Client: The target is an HTH cro/C1-type domain-containing protein from unclassified Porticoccaceae.

Target sequence: MTTKLSRKSSKNPSQKQSKKPSKMTTAGQALLDDVLAIKAGASAKTWSPEQLLVISVRKELHKTQPAFAKLLGIPVGTLRDWEQGRKQPDSAAVTLIKVAQRHPQVLEQLVA

Starting binder: SEAEEEFERASRETDRKIERFQEILDDDDDDDDDDEDEMERIEEELMDFLIFASEYQRKKAAS

Consultant: All structures and binding changes here are a model's predictions, not experimental observations.

Client: What do E43->L and L50->I do? The binder's E43 rests on target G28, while L50 contacts target L31, D34, V35 and W47, with a backbone hydrogen bond to W47.

Consultant: Predicted binding is essentially unchanged, so the starting design remains the template. L43 adds contacts with target M24 and L31, while I50 keeps its neighbors but loses the hydrogen bond. Gains and losses may cancel.

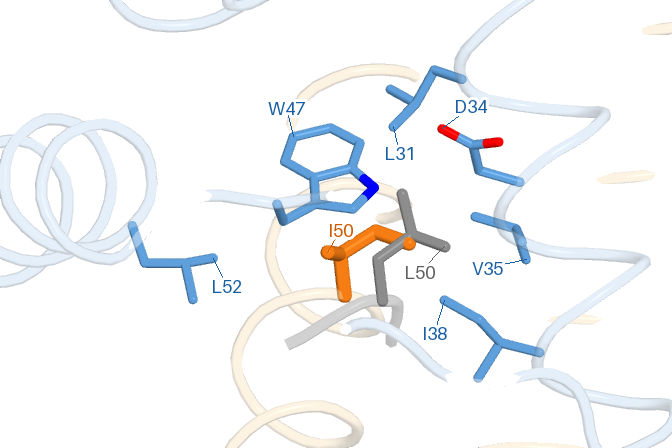
L50->I near target L31, D34, V35 and W47, with the old side chain gray, the new one orange and target residues blue. Dashes in these pictures mark polar contacts in a single prediction; the discussion ignores those that don't recur across predictions.

Client: And E40->A with E43->A? In the binder's second helix, E40 grazes target T64 and E43 meets target G28.

Consultant: This mutant is predicted to bind worse. The alanines only brush target M24 and L31, the binder shifts, and its Q57 loses a hydrogen bond to target A44. Methyl groups may be too small to steady this stretch.

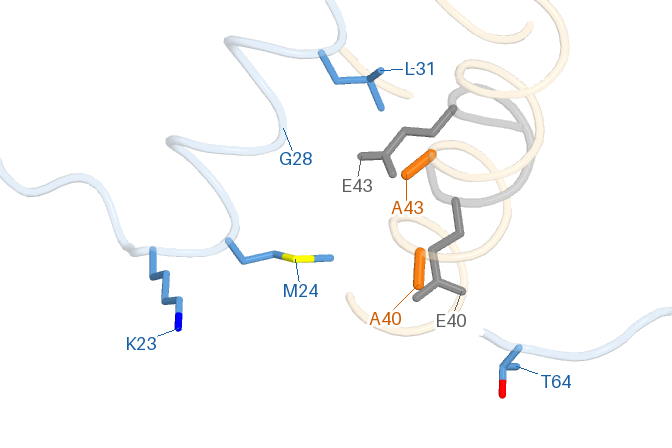
E40->A and E43->A near target M24, G28, L31 and T64.

Client: How about D28->S, E44->Y and I51->P? Binder loop residue D28 has no steady partner, E44 forms salt bridges with target R58 and K59, and I51 lies against target W47, L52 and I55.

Consultant: Predicted affinity is much lower, and no reliable complex emerges. Proline is a plausible cause, since it disrupts helical hydrogen bonding, here beside a hydrophobic target patch. Its effect isn't isolated, though.

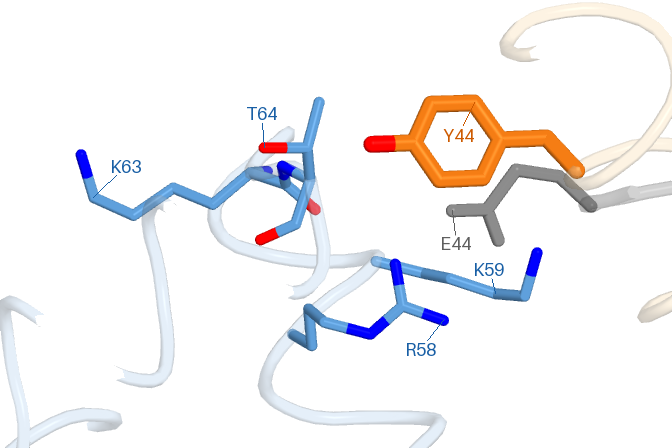
E44->Y overlaid on the template's pose, near target R58 and K59.

Client: Take D28->M, E40->M, E43->M and M47->D. Binder D28 and E40 touch little, E43 meets target G28, and M47 nestles against target L31 and I55.

Consultant: The set is computed to be unfavorable, with no dependable pose. Aspartate at 47 would press a charge against hydrocarbon, which is probably costly, but the methionines could contribute too.

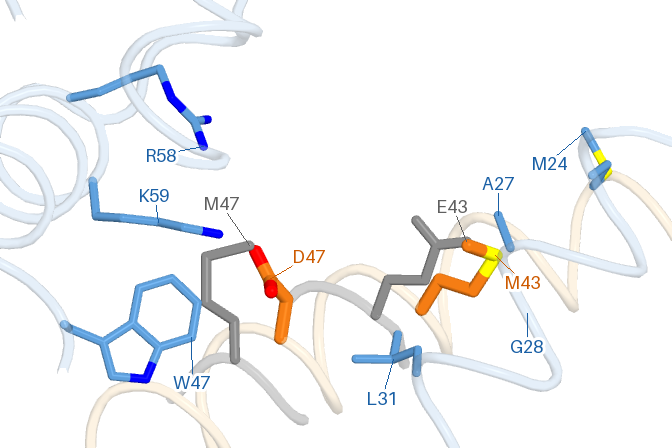
E43->M and M47->D near target G28, L31, W47 and R58.

Client: What about E44->D, M47->L and L50->Q? These binder positions face the target's R58 and K59, its L31 and I55, and its L31, D34, V35 and W47, respectively.

Consultant: Predicted affinity stays about level. D44 keeps the salt bridges, L47 contacts target W47 and I55, and Q50 trades some packing for a hydrogen bond to target Q84. Position 50 apparently accommodates a polar tip, but the template stays.

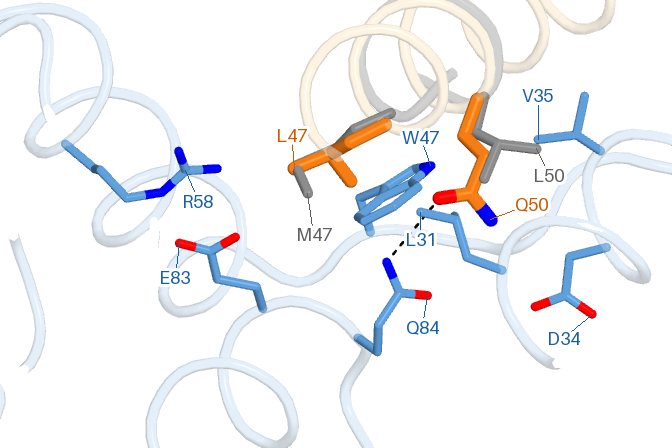
L50->Q and M47->L near target L31, V35, W47 and Q84.

Client: Suppose we make D15->M, E36->L and S54->M. Binder D15 pairs with target K39, E36 touches target K23, and S54 hydrogen-bonds to the backbone of target K45.

Consultant: That is a far poorer predicted binder, and its placement is uncertain. Methionine can reproduce neither the salt bridge nor serine's hydroxyl bond, so losing polar anchors on both helices is a likely explanation.

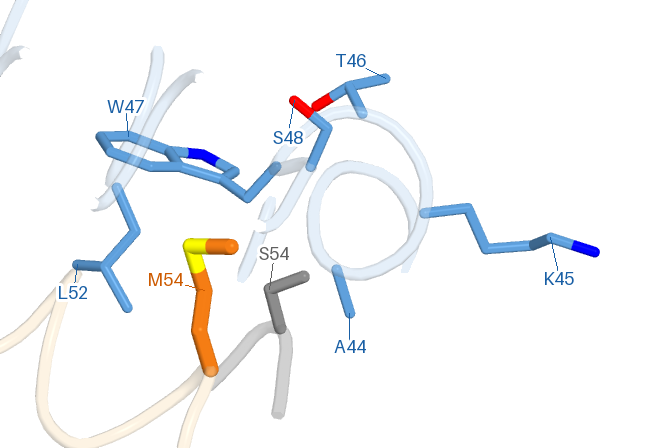
S54->M near target A44, K45 and W47.

Client: And F7->L with E40->Q? Binder F7 skims target I38, and E40 skims target T64.

Consultant: Predicted binding hardly moves. L7 has no steady contact, and Q40 only brushes target Q65 and R80. Both positions seem peripheral in this template.

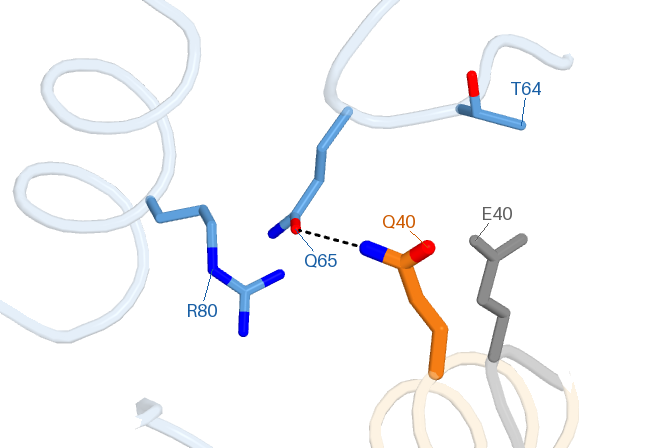
E40->Q near target T64, Q65 and R80.

Client: What happens with I18->L and E44->Y? I18, in the binder's first helix, contacts target L32, L36 and K39, and E44 pairs with target R58 and K59.

Consultant: The mutant is predicted to bind about as well, in a shifted pose. L18 meets target V35 and K39, Y44 meets target S56, and the salt bridges from binder positions 44 and 48 disappear. New contacts from binder F7 and F49 to target I38 may compensate. Tyrosine at 44 is therefore not always ruinous.

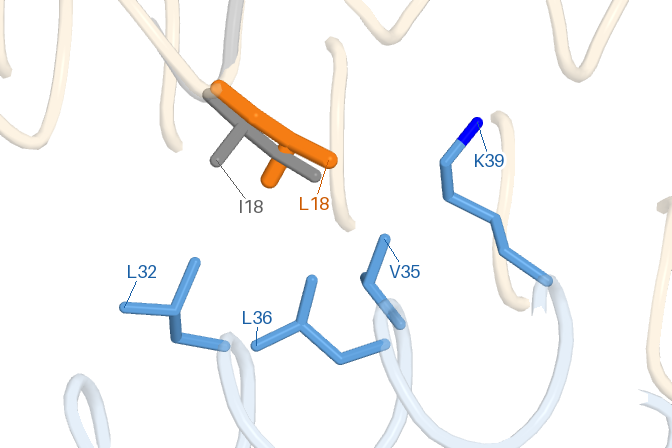
I18->L near target L32, V35, L36 and K39, with the old binder overlaid on the new pose.

Client: Consider F21->Y, D28->T and D48->T. Binder F21 covers target M24, G28 and L32, D28 has no regular partner, and D48 pairs with target K59.

Consultant: Predicted binding is about unchanged. Y21 retains target M24, T28 grazes target K23, and T48 hydrogen-bonds to target K59, perhaps standing in for the salt bridge. We still have the original template.

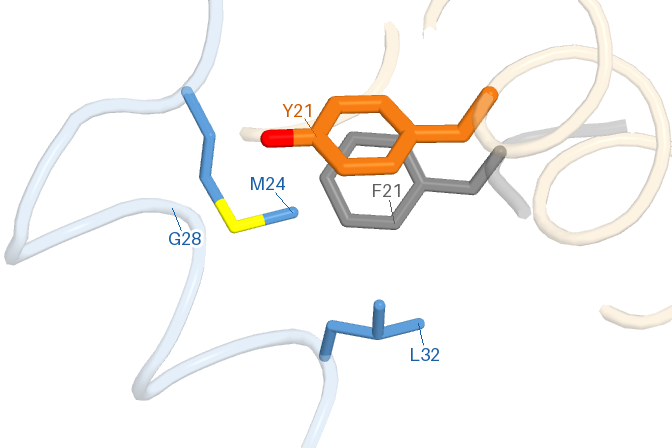
F21->Y near target M24, G28 and L32.

Client: What of F21->Y, D27->S, E44->D and L50->Q? Binder D27 has no steady contact. F21 faces target M24, G28 and L32, E44 target R58 and K59, and L50 the patch around target L31 and W47.

Consultant: Predicted binding is improved, and this mutant becomes the template. D44 keeps its salt bridges, Q50 hydrogen-bonds to target Q84 while touching L31 and W47, and Y21 and S27 make only light contact. Only D27->S hasn't already appeared in a neutral mutant, but the combination could matter, so it can't take sole credit.

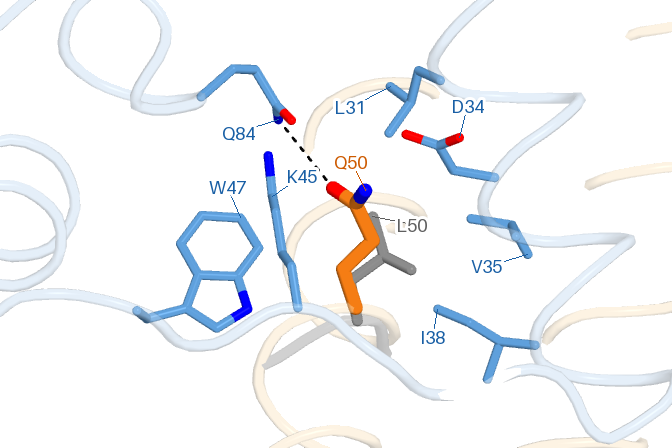
L50->Q near target L31, D34, W47 and Q84.

Client: From there, what do E6->L, Q22->L and D35->E do? Binder E6 has no stable contact, Q22 brushes target L32, and D35 pairs with target K23.

Consultant: They are computed to be favorable and join the template. The mutated residues hardly touch the target, so their contacts don't explain it. Elsewhere, binder E40 gains a salt bridge to target R80, and Q50 a hydrogen bond to target D34, suggesting a better-seated second helix.

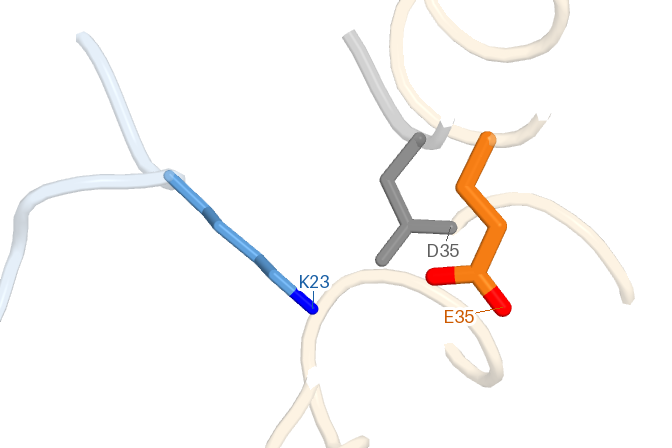
D35->E near target K23, with the old binder overlaid on the new pose.

Client: How do D32->R, D44->V and F49->Y fare? Binder D32 is a loop residue without a steady partner, D44 pairs with target R58 and K59, and F49 lies against target V35, I38 and K39.

Consultant: Predicted binding is sharply reduced. R32 meets target K23, V44 meets target Q65, and Y49 keeps its neighbors, while binder Q50 loses its bond to target D34. Lost salt bridges and a positive charge beside lysine may add up, although giving up the acid at 44 was tolerated once before.

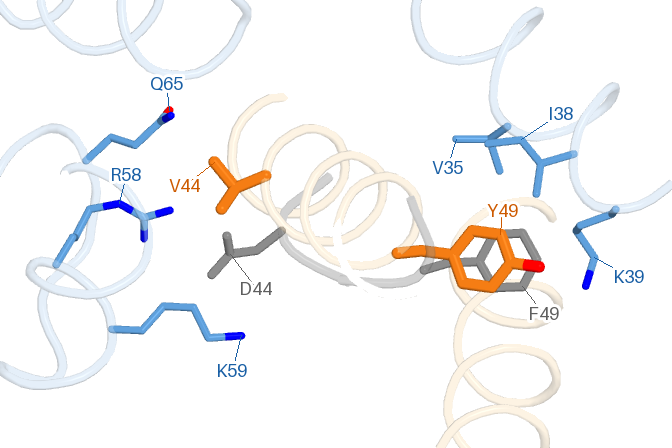
F49->Y and D44->V near target V35, I38, K39, R58, K59 and Q65.

Client: And L22->I, D29->P and M39->L? Binder L22 lightly touches target L32, as D29 and M39 do target K23.

Consultant: Predicted affinity is much the same, so the template stands. P29 rests against target K23, I22 and L39 have no steady contacts, and backbone hydrogen bonds from binder I24 and S27 to that lysine vanish. A loop probably accepts proline more readily than a helix does.

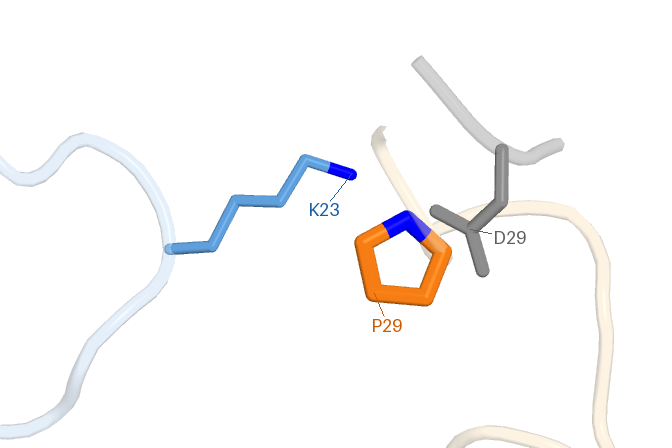
D29->P near target K23.

Client: Now S11->P, L25->H, D32->E and A53->G. Binder S11 hydrogen-bonds to target K39, L25 contacts target K23 and M24, D32 has no steady partner, and A53 grazes target I38 and A44.

Consultant: This mutant is predicted to bind far worse. P11 loses the hydrogen bonds, H25 keeps its neighbors, E32 stays unengaged and G53 skims target I38. Binder E40 also loses target R80. Proline and glycine may each weaken a helix, though their shares can't be separated.

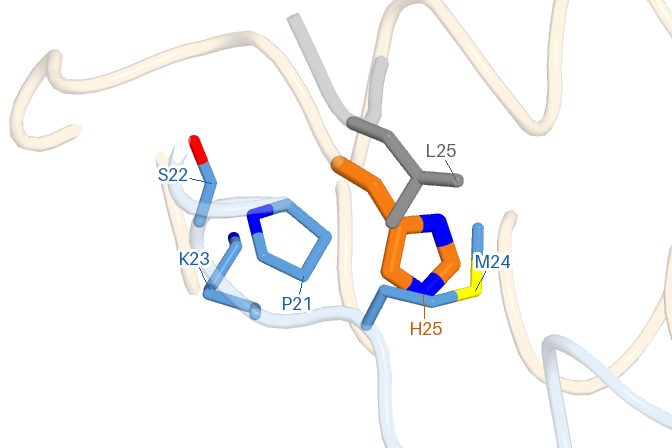
L25->H near target K23 and M24.

Client: What about D44->Y, Q50->M and I51->L? Binder D44 pairs with target R58 and K59, Q50 hydrogen-bonds to target D34 and Q84, and I51 contacts target W47 and I55.

Consultant: The combination is computed to be strongly unfavorable, leaving no trustworthy pose. Tyrosine at 44 and hydrophobic residues at 50 were tolerated in earlier designs, so the trouble may be removing both sets of polar contacts while reshaping position 51.

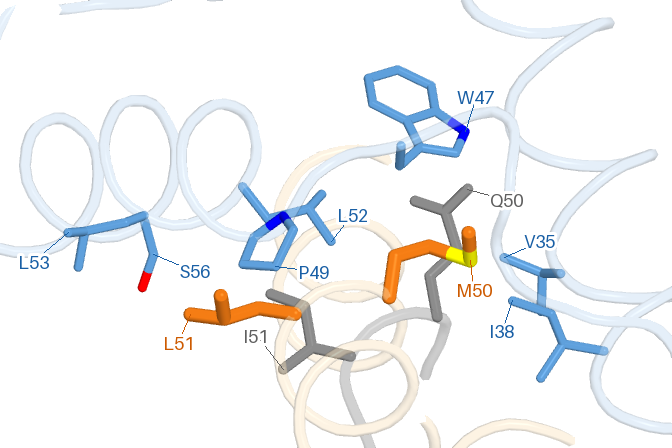
Q50->M and I51->L near target V35, I38, W47 and L52.

Client: And I18->F, M47->Y and D48->Q? Binder I18 touches target L32, M47 touches target I55 and E83, and D48 pairs with target K59.

Consultant: Predicted affinity is far lower, with no well-defined complex. Aromatic rings may crowd sites that accepted leucine. Losing the charge at 48 is a less convincing explanation alone, since threonine was tolerated there.

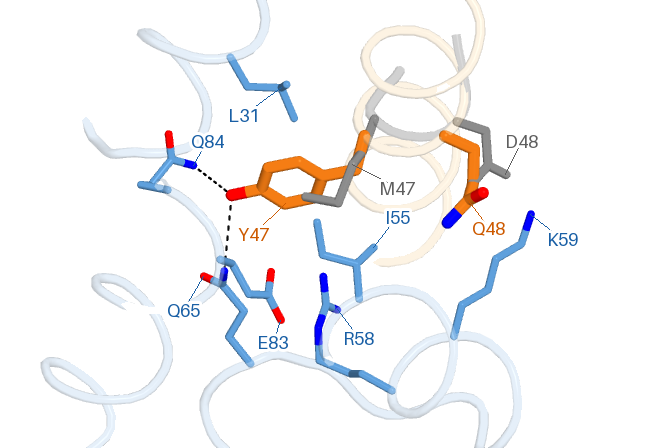
M47->Y and D48->Q near target L31, I55, K59 and E83.

Client: What do L25->V and E40->D do? Binder L25 contacts target K23 and M24, while E40 touches target P66 and pairs with R80.

Consultant: This is a better predicted binder, and it becomes the template. V25 retains target M24, D40 keeps its partners and adds target T64, and binder M47 regains target L31. Shorter side chains may allow a closer fit, though neither mutation is tested alone.

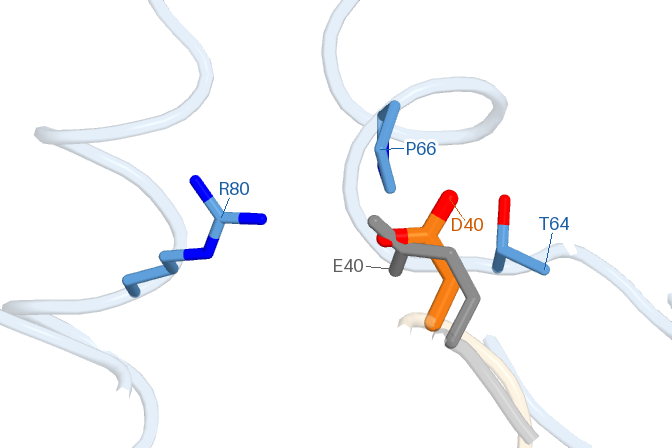
E40->D near target T64, P66 and R80.

Client: Which design is best overall?

Consultant: That one, which is predicted to bind far better than the start. It carries E6->L, F21->Y, Q22->L, L25->V, D27->S, D35->E, E40->D, E44->D and L50->Q.

Final binder: SEAEELFERASRETDRKIERYLEIVDSDDDDDDDEEDEMDRIEDELMDFQIFASEYQRKKAAS

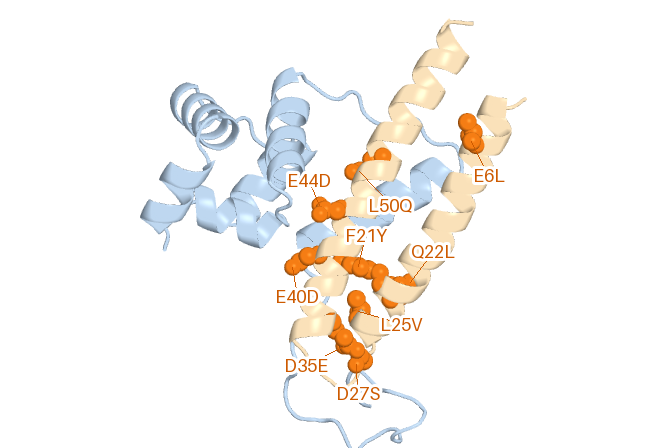
The whole final complex, with the target pale blue, the binder pale orange and side chains that differ from the start as orange spheres.

Client: So what does this target want from a binder?

Consultant: The predictions favor a hydrophobic center bordered by acids and hydrogen-bonding groups. Binder I18, L46, M47, F49 and I51 cover target L31, L32, V35, L36, I38, W47 and I55, with moderately sized aliphatic side chains favored at 18 and 47. Q50 combines packing with hydrogen bonds to target D34 and Q84.

Around them, binder D15 pairs with target K39, D40 and E43 with R80, D44 with R58, and D48 with K59. Binder D28 and E35 meet target lysines K16, K20 and K23. Binder S11 hydrogen-bonds to target K39, and S54 and Q57 to the target backbone between A42 and K45.

Since the mutations came in groups, the warnings are inferences. The predictions argue against proline or glycine in the helices, charge at 47, added aromatic bulk at 18 and 47 together, positive charge beside target K23, and stripping several polar anchors at once.